# Designing a nanobody against a SagB-type dehydrogenase domain-containing protein

Target, a bacterial SagB-type dehydrogenase domain-containing protein: MYPLQLYLVVGTVQDLTPGVYGYHPDRHHLVLIQRSDRRNLLASAAFGQDWLANAAAIVVFAADYNRTTRKYGESGKRYVHMKAGHAGQNLFLQAGALDLITVIVGDFDDEEIANVLGLPVQEQSLILMPIGRKQ

Starting nanobody, numbered sequentially along the chain: QVQLVESGGGLVQAGGSLRLSCAASGFTSSNPYSRWYRQAPGKEREWVAAITYDRGSTYYADSVKGRFTISRDNAKNTVYLQMNSLKPEDTAVYYCNVVERLGPGDWEKYWGQGTQVTVSA

All structures and binding effects here are computed predictions, and none of these nanobodies has been made or tested.

## CDR2, CDR3 and the target's loops

Binder V99, in CDR3, rests against target F47. What does the larger side chain of V99L do?

Result: The replacement is expected to reduce affinity, so the starting design remains the reference. No reliable bound structure emerges; leucine may fit the space beside F47 poorly.

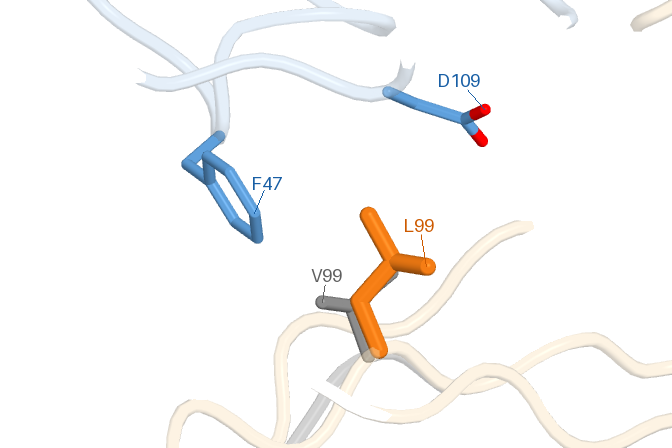
V99L near target F47 and D109, with the old side chain gray, the new one orange and target residues blue. The close-ups each come from a single predicted structure, whose polar contacts are dashed; only those that persist from model to model count as bonds in the text.

Binder S57, in CDR2, hydrogen-bonds to target D50. How does S57H fare?

Result: This mutant is expected to enhance affinity and becomes the reference. Histidine keeps the hydrogen bond and also lies against D50, which probably explains the gain. Two contacts lapse: binder W47 with target N40, and binder Y59 with target A53.

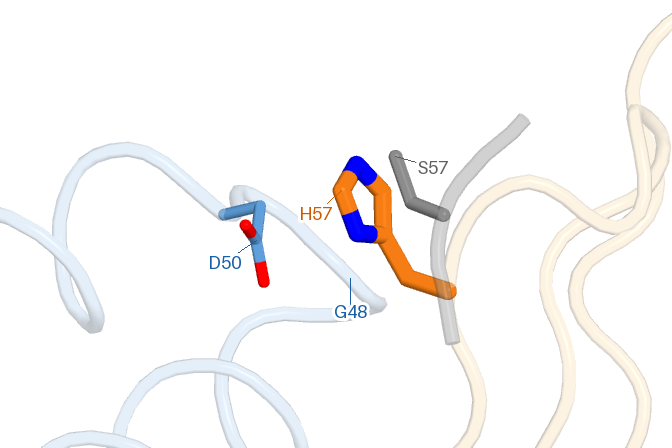
S57H beside target G48 and D50.

Binder T52 in CDR2 grazes target G48, while P104 in CDR3 has no lasting target contact. What follows from T52M with P104I?

Result: A large reduction in affinity is expected, and the binding geometry is uncertain. Methionine may crowd G48, or losing proline may loosen CDR3.

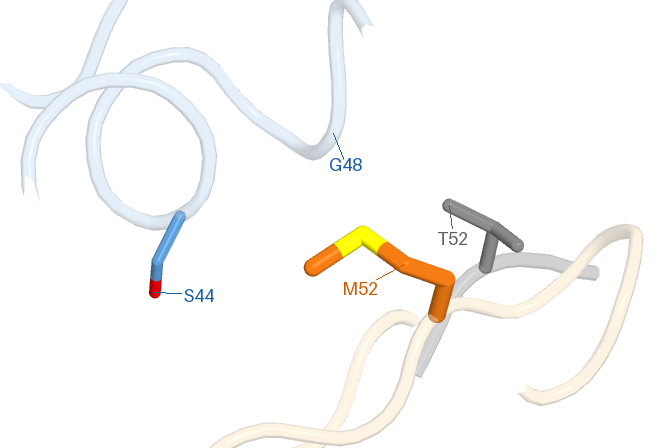
T52M with target S44 and G48.

Binder K109, in CDR3, forms a salt bridge with target D109. What is the effect of K109Y?

Result: It is expected to reduce affinity sharply. The complex cannot be modelled with confidence, but losing the charge pair plausibly matters in this version of CDR3.

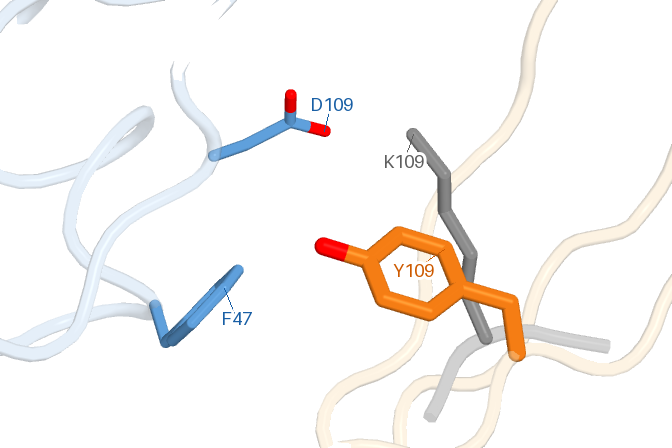
K109Y overlaid on the reference pose, with target F47 and D109.

With H57 in place, binder V99 still touches target F47. How does V99L behave now?

Result: Affinity is again expected to fall, this time steeply, with no dependable bound structure. The repeat suggests that compact valine suits this spot better than leucine.

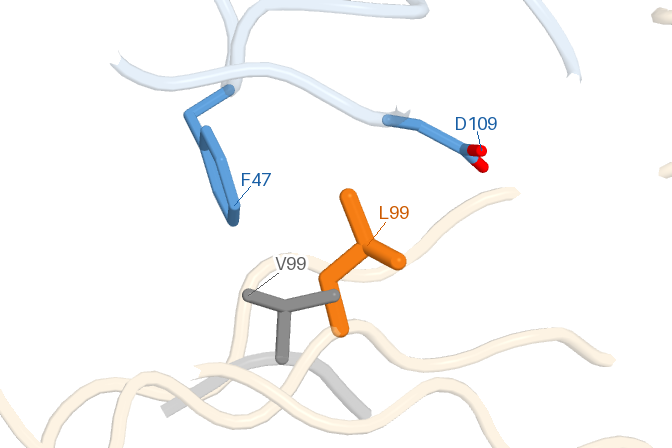
V99L beside target F47 and D109.

Binder N31 in CDR1 has no steady partner, H57 bonds to target D50, and W107 in CDR3 covers target F47, F108 and D109. What do N31I, H57S and W107Q do together?

Result: They are expected to reduce affinity greatly, and their contacts are unresolved. Undoing the histidine gain and removing a broad aromatic surface could both contribute.

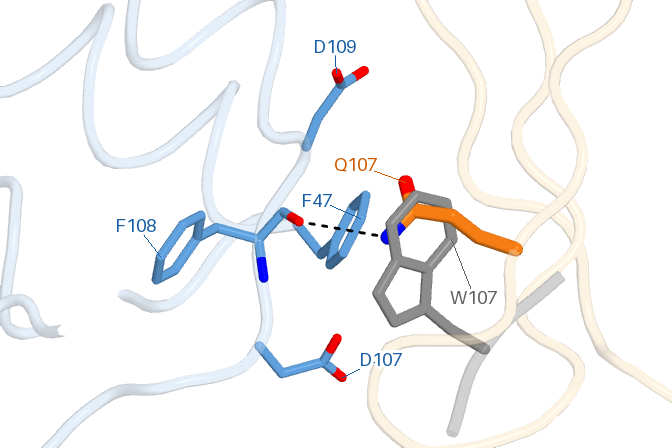
W107Q with target F47, D107, F108 and D109.

## The surface around target S44, F47 and G48

Binder Y33, in CDR1, hydrogen-bonds to target S44 and lies against S44, F47 and G48. In CDR3, V99 and R101 touch target F47, and R101 forms a salt bridge with target D107. What happens with Y33M, V99F and R101S?

Result: The mutant is expected to reduce affinity. M33 keeps the same neighbors without the hydrogen bonds, F99 touches target F47 and D109, and S101 touches F47 and hydrogen-bonds to D107. Binder W47 also regains target N40. The lost polar interactions may outweigh the added packing.

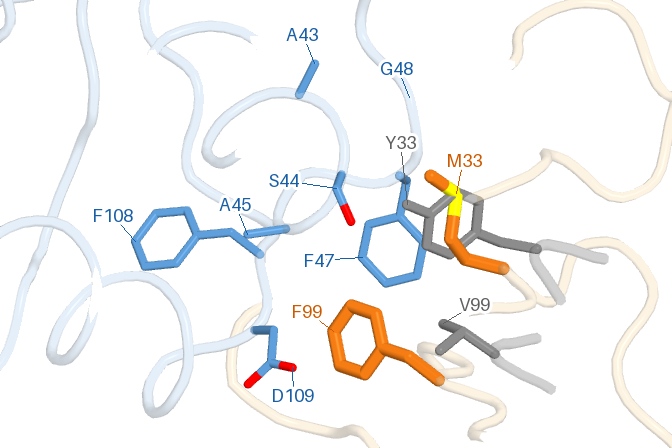
Y33M and V99F among target A43, S44, A45, F47, G48, F108 and D109.

Binder Y59, in CDR2, meets target A43, S44 and G48 and hydrogen-bonds to D50. Binder T52 skims target G48, and W107 spans target F47, F108 and D109. How does T52W with Y59L and W107N compare?

Result: Much lower affinity is expected, and no trustworthy complex emerges. Two aromatic contacts are removed while bulk is added near G48, and any of these changes could be responsible.

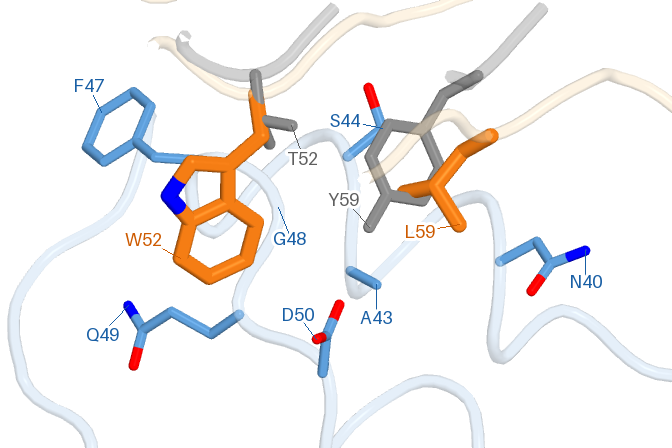
Y59L and T52W near target A43, S44, F47, G48 and D50.

Binder Y59 bonds to target D50, V99 touches target F47, and R101 pairs with target D107. What comes of Y59R, V99Y and R101L?

Result: The set is expected to reduce affinity strongly. Its contacts are uncertain, though crowding at F47 and the loss of polar partners are plausible causes.

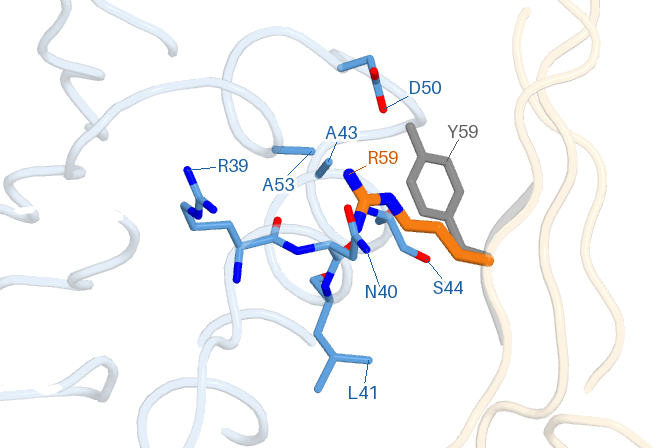
Y59R overlaid on the reference pose, near target N40, A43, S44 and D50.

Binder T52 lightly contacts target G48, R101 engages target F47 and D107, and P104 has no stable partner. What do T52A, R101E and P104R produce?

Result: Expected affinity drops substantially, and the nanobody cannot be placed reliably. E101 may repel target D107, although this mutant does not isolate that effect.

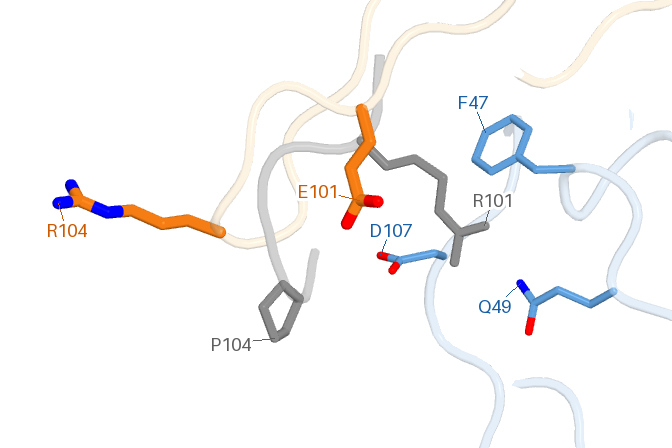
R101E and P104R with target F47, Q49 and D107.

Binder Y33, T52 and Y59 all border target G48, and the tyrosines hydrogen-bond to target S44 and D50, respectively. What if Y33T, T52H and Y59L are combined?

Result: Together they are expected to reduce affinity severely, with no clear binding arrangement. Threonine and leucine probably cannot reproduce the tyrosines' reach and flat surfaces.

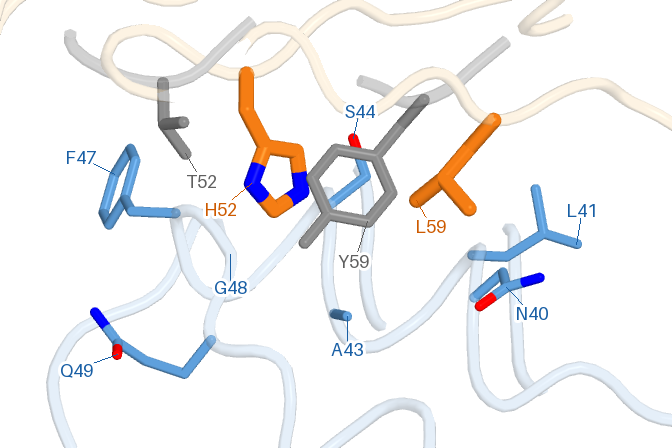
Y59L and T52H near target A43, S44, F47 and G48.

Binder T52 brushes target G48, V99 sits against target F47, and P104 makes no regular contact. How do T52Y, V99Y and P104N fare?

Result: A large loss of affinity is expected. Without a reliable structure, crowding by the two new rings is only a possible explanation.

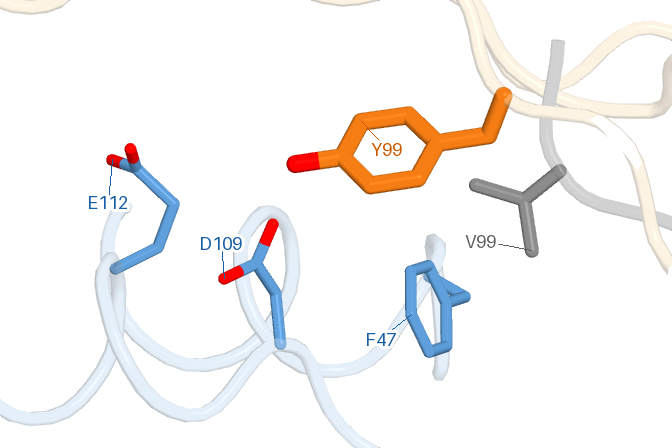
V99Y with target F47, D109 and E112.

## The target's aspartates: D50, D107 and D109

Binder H57 lies against target D50 and hydrogen-bonds to it. What does H57N change?

Result: This replacement is expected to reduce affinity. N57 only grazes D50, and the missing bond is the likely cost, even though binder W47 and Y59 recover contacts with target N40 and A53, respectively.

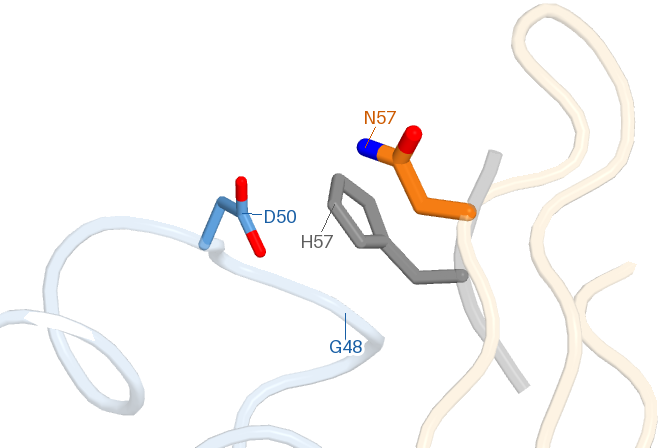
H57N beside target G48 and D50.

Binder H57 bonds to target D50, W107 covers target F47, F108 and D109, and K109 pairs with target D109. What happens when H57N, W107H and K109Y arrive together?

Result: The combination is expected to enhance affinity, and all three replacements enter the reference. N57 brushes target G48 and D50, H107 touches target F47 and D107 and hydrogen-bonds to the latter, and Y109 rests against target D109.

H57N and K109Y are each unfavorable alone, so context appears to matter. The smaller histidine may leave room for Y109 while adding a polar contact, but W107H is never tried separately.

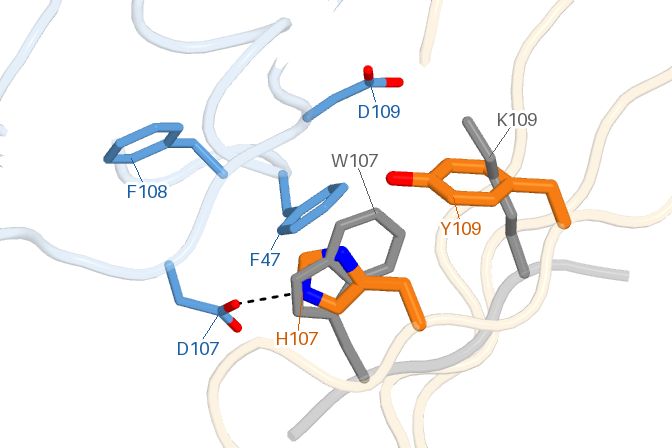
W107H and K109Y with target F47, D107, F108 and D109.

Binder L102 and D106, both in CDR3, have no persistent target contact. What do L102Y and D106N do?

Result: Enhanced affinity is expected, making this the reference. Neither new residue contacts the target steadily, but binder P104 now meets target G106 and D107, and binder N57 hydrogen-bonds to target D50. Meanwhile, target D107 loses its salt bridge with binder R101, its hydrogen bond to the binder's G105 backbone and its packing with H107.

The contacts alone do not explain the gain. CDR3 may settle differently, or shedding a negative charge may help near this acidic surface.

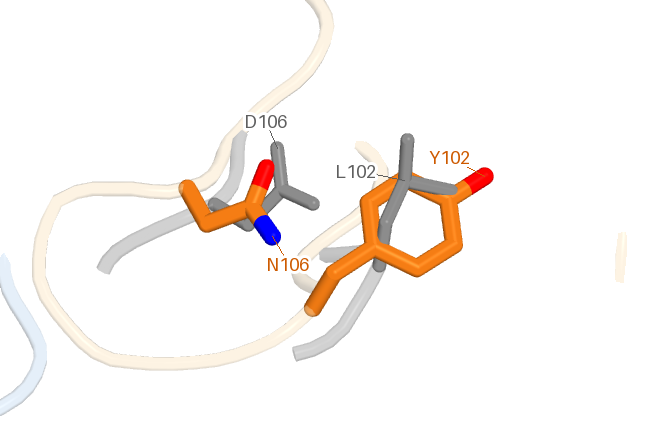
L102Y and D106N, with no target residue near enough to be drawn.

Binder T58 in CDR2 has no steady partner, R101 and H107 touch target F47, and H107 hydrogen-bonds to target D107. What follows from T58Q, R101P and H107R?

Result: The mutant is expected to reduce affinity greatly. R107 keeps F47, forms a salt bridge with D107 and bonds to the backbone of target F108. However, P101 merely skims D107, Q58 finds no partner, and binder N57 loses its bond to target D50. Proline may distort CDR3 as well as giving up a contact with F47.

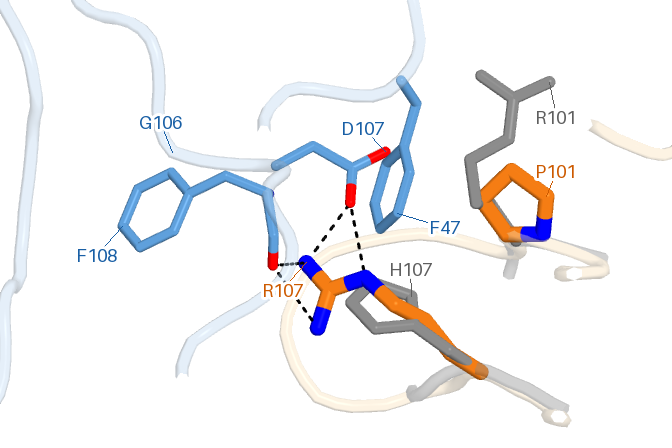
H107R and R101P with target F47, G106, D107 and F108.

Binder R101 touches target F47, and binder Y109 touches target D109. How does R101K with Y109K compare?

Result: Affinity is expected to fall sharply. K101 retains F47, and K109 forms salt bridges with target D109 and E111. Binder R45, W47 and Y59 gain interactions with target E112, S44 and D50, respectively. Yet Y59 leaves target S44, and binder P104 leaves target G106 and D107. That lost packing may outweigh the new salt bridges, which often contribute little when exposed to water.

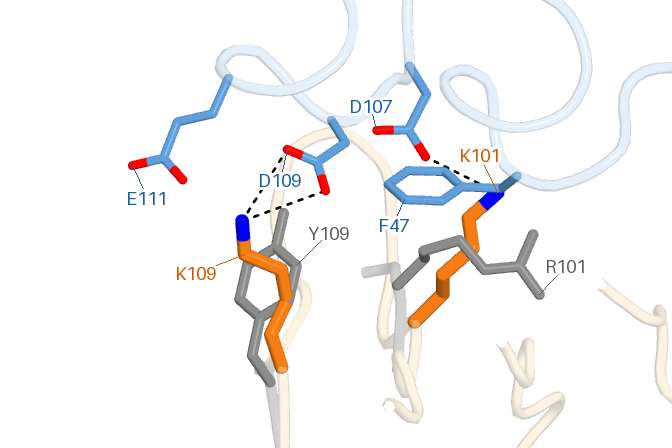
Y109K and R101K with target F47, D107, D109 and E111.

## CDR1 and its partners

Binder Y33 hydrogen-bonds to target S44 and lies against F47 and G48, while binder R35 forms a salt bridge with target D109. What is the effect of Y33L with R35H?

Result: The pair is expected to reduce affinity strongly, and no dependable complex emerges. Leucine lacks the hydroxyl, and histidine is shorter than arginine and mostly neutral, so both polar anchors are probably lost.

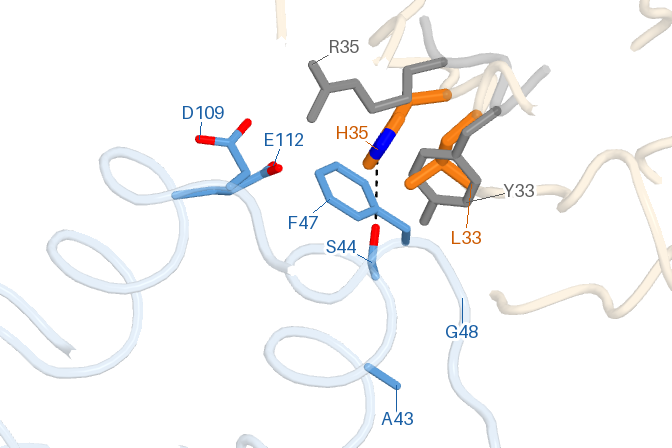
Y33L and R35H with target A43, S44, F47, G48, D109 and E112.

## The whole interface

The best design carries S57N, L102Y, D106N, W107H and K109Y. Together these are expected to enhance affinity greatly over the start, although the modelled interface is only moderately certain.

Its sequence: QVQLVESGGGLVQAGGSLRLSCAASGFTSSNPYSRWYRQAPGKEREWVAAITYDRGNTYYADSVKGRFTISRDNAKNTVYLQMNSLKPEDTAVYYCNVVERYGPGNHEYYWGQGTQVTVSA

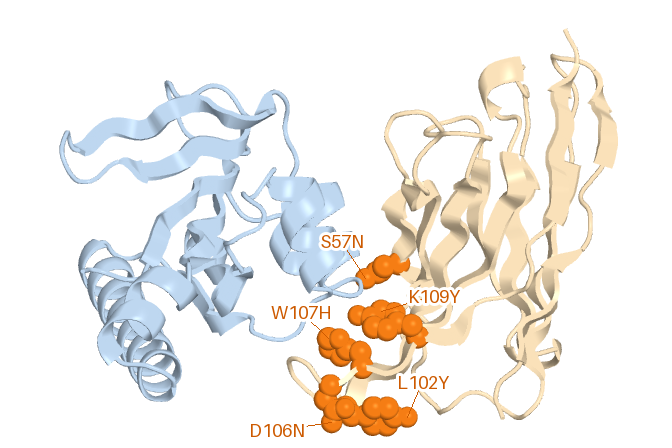
The final complex, with the target pale blue, the binder pale orange and side chains that differ from the start as orange spheres.

The predictions favor a binder that surrounds target S44, F47 and G48 with tyrosines at 33 and 59, a small threonine at 52, a compact valine at 99 and arginine at 101. Of these positions, only 99 is varied alone. In the modelled complex, framework W47 rests against target L41 and S44, framework Y37 hydrogen-bonds to target E112, and binder R35 pairs with target D109.

Target D50 appears to prefer a hydrogen-bonding partner at binder 57, either histidine or, with the remodelled CDR3, asparagine. That CDR3 combines H107 facing target F47 and D107, Y109 against target D109, and P104 against target G106 and D107, with Y102 and N106 apparently helping indirectly as a pair.

The predictions disfavor enlarging binder 99, along with combinations that add bulk at 52, strip the tyrosines at 33 or 59, or replace R101. They favor choosing 107 and 109 together for fit over simply adding salt bridges to this acidic target.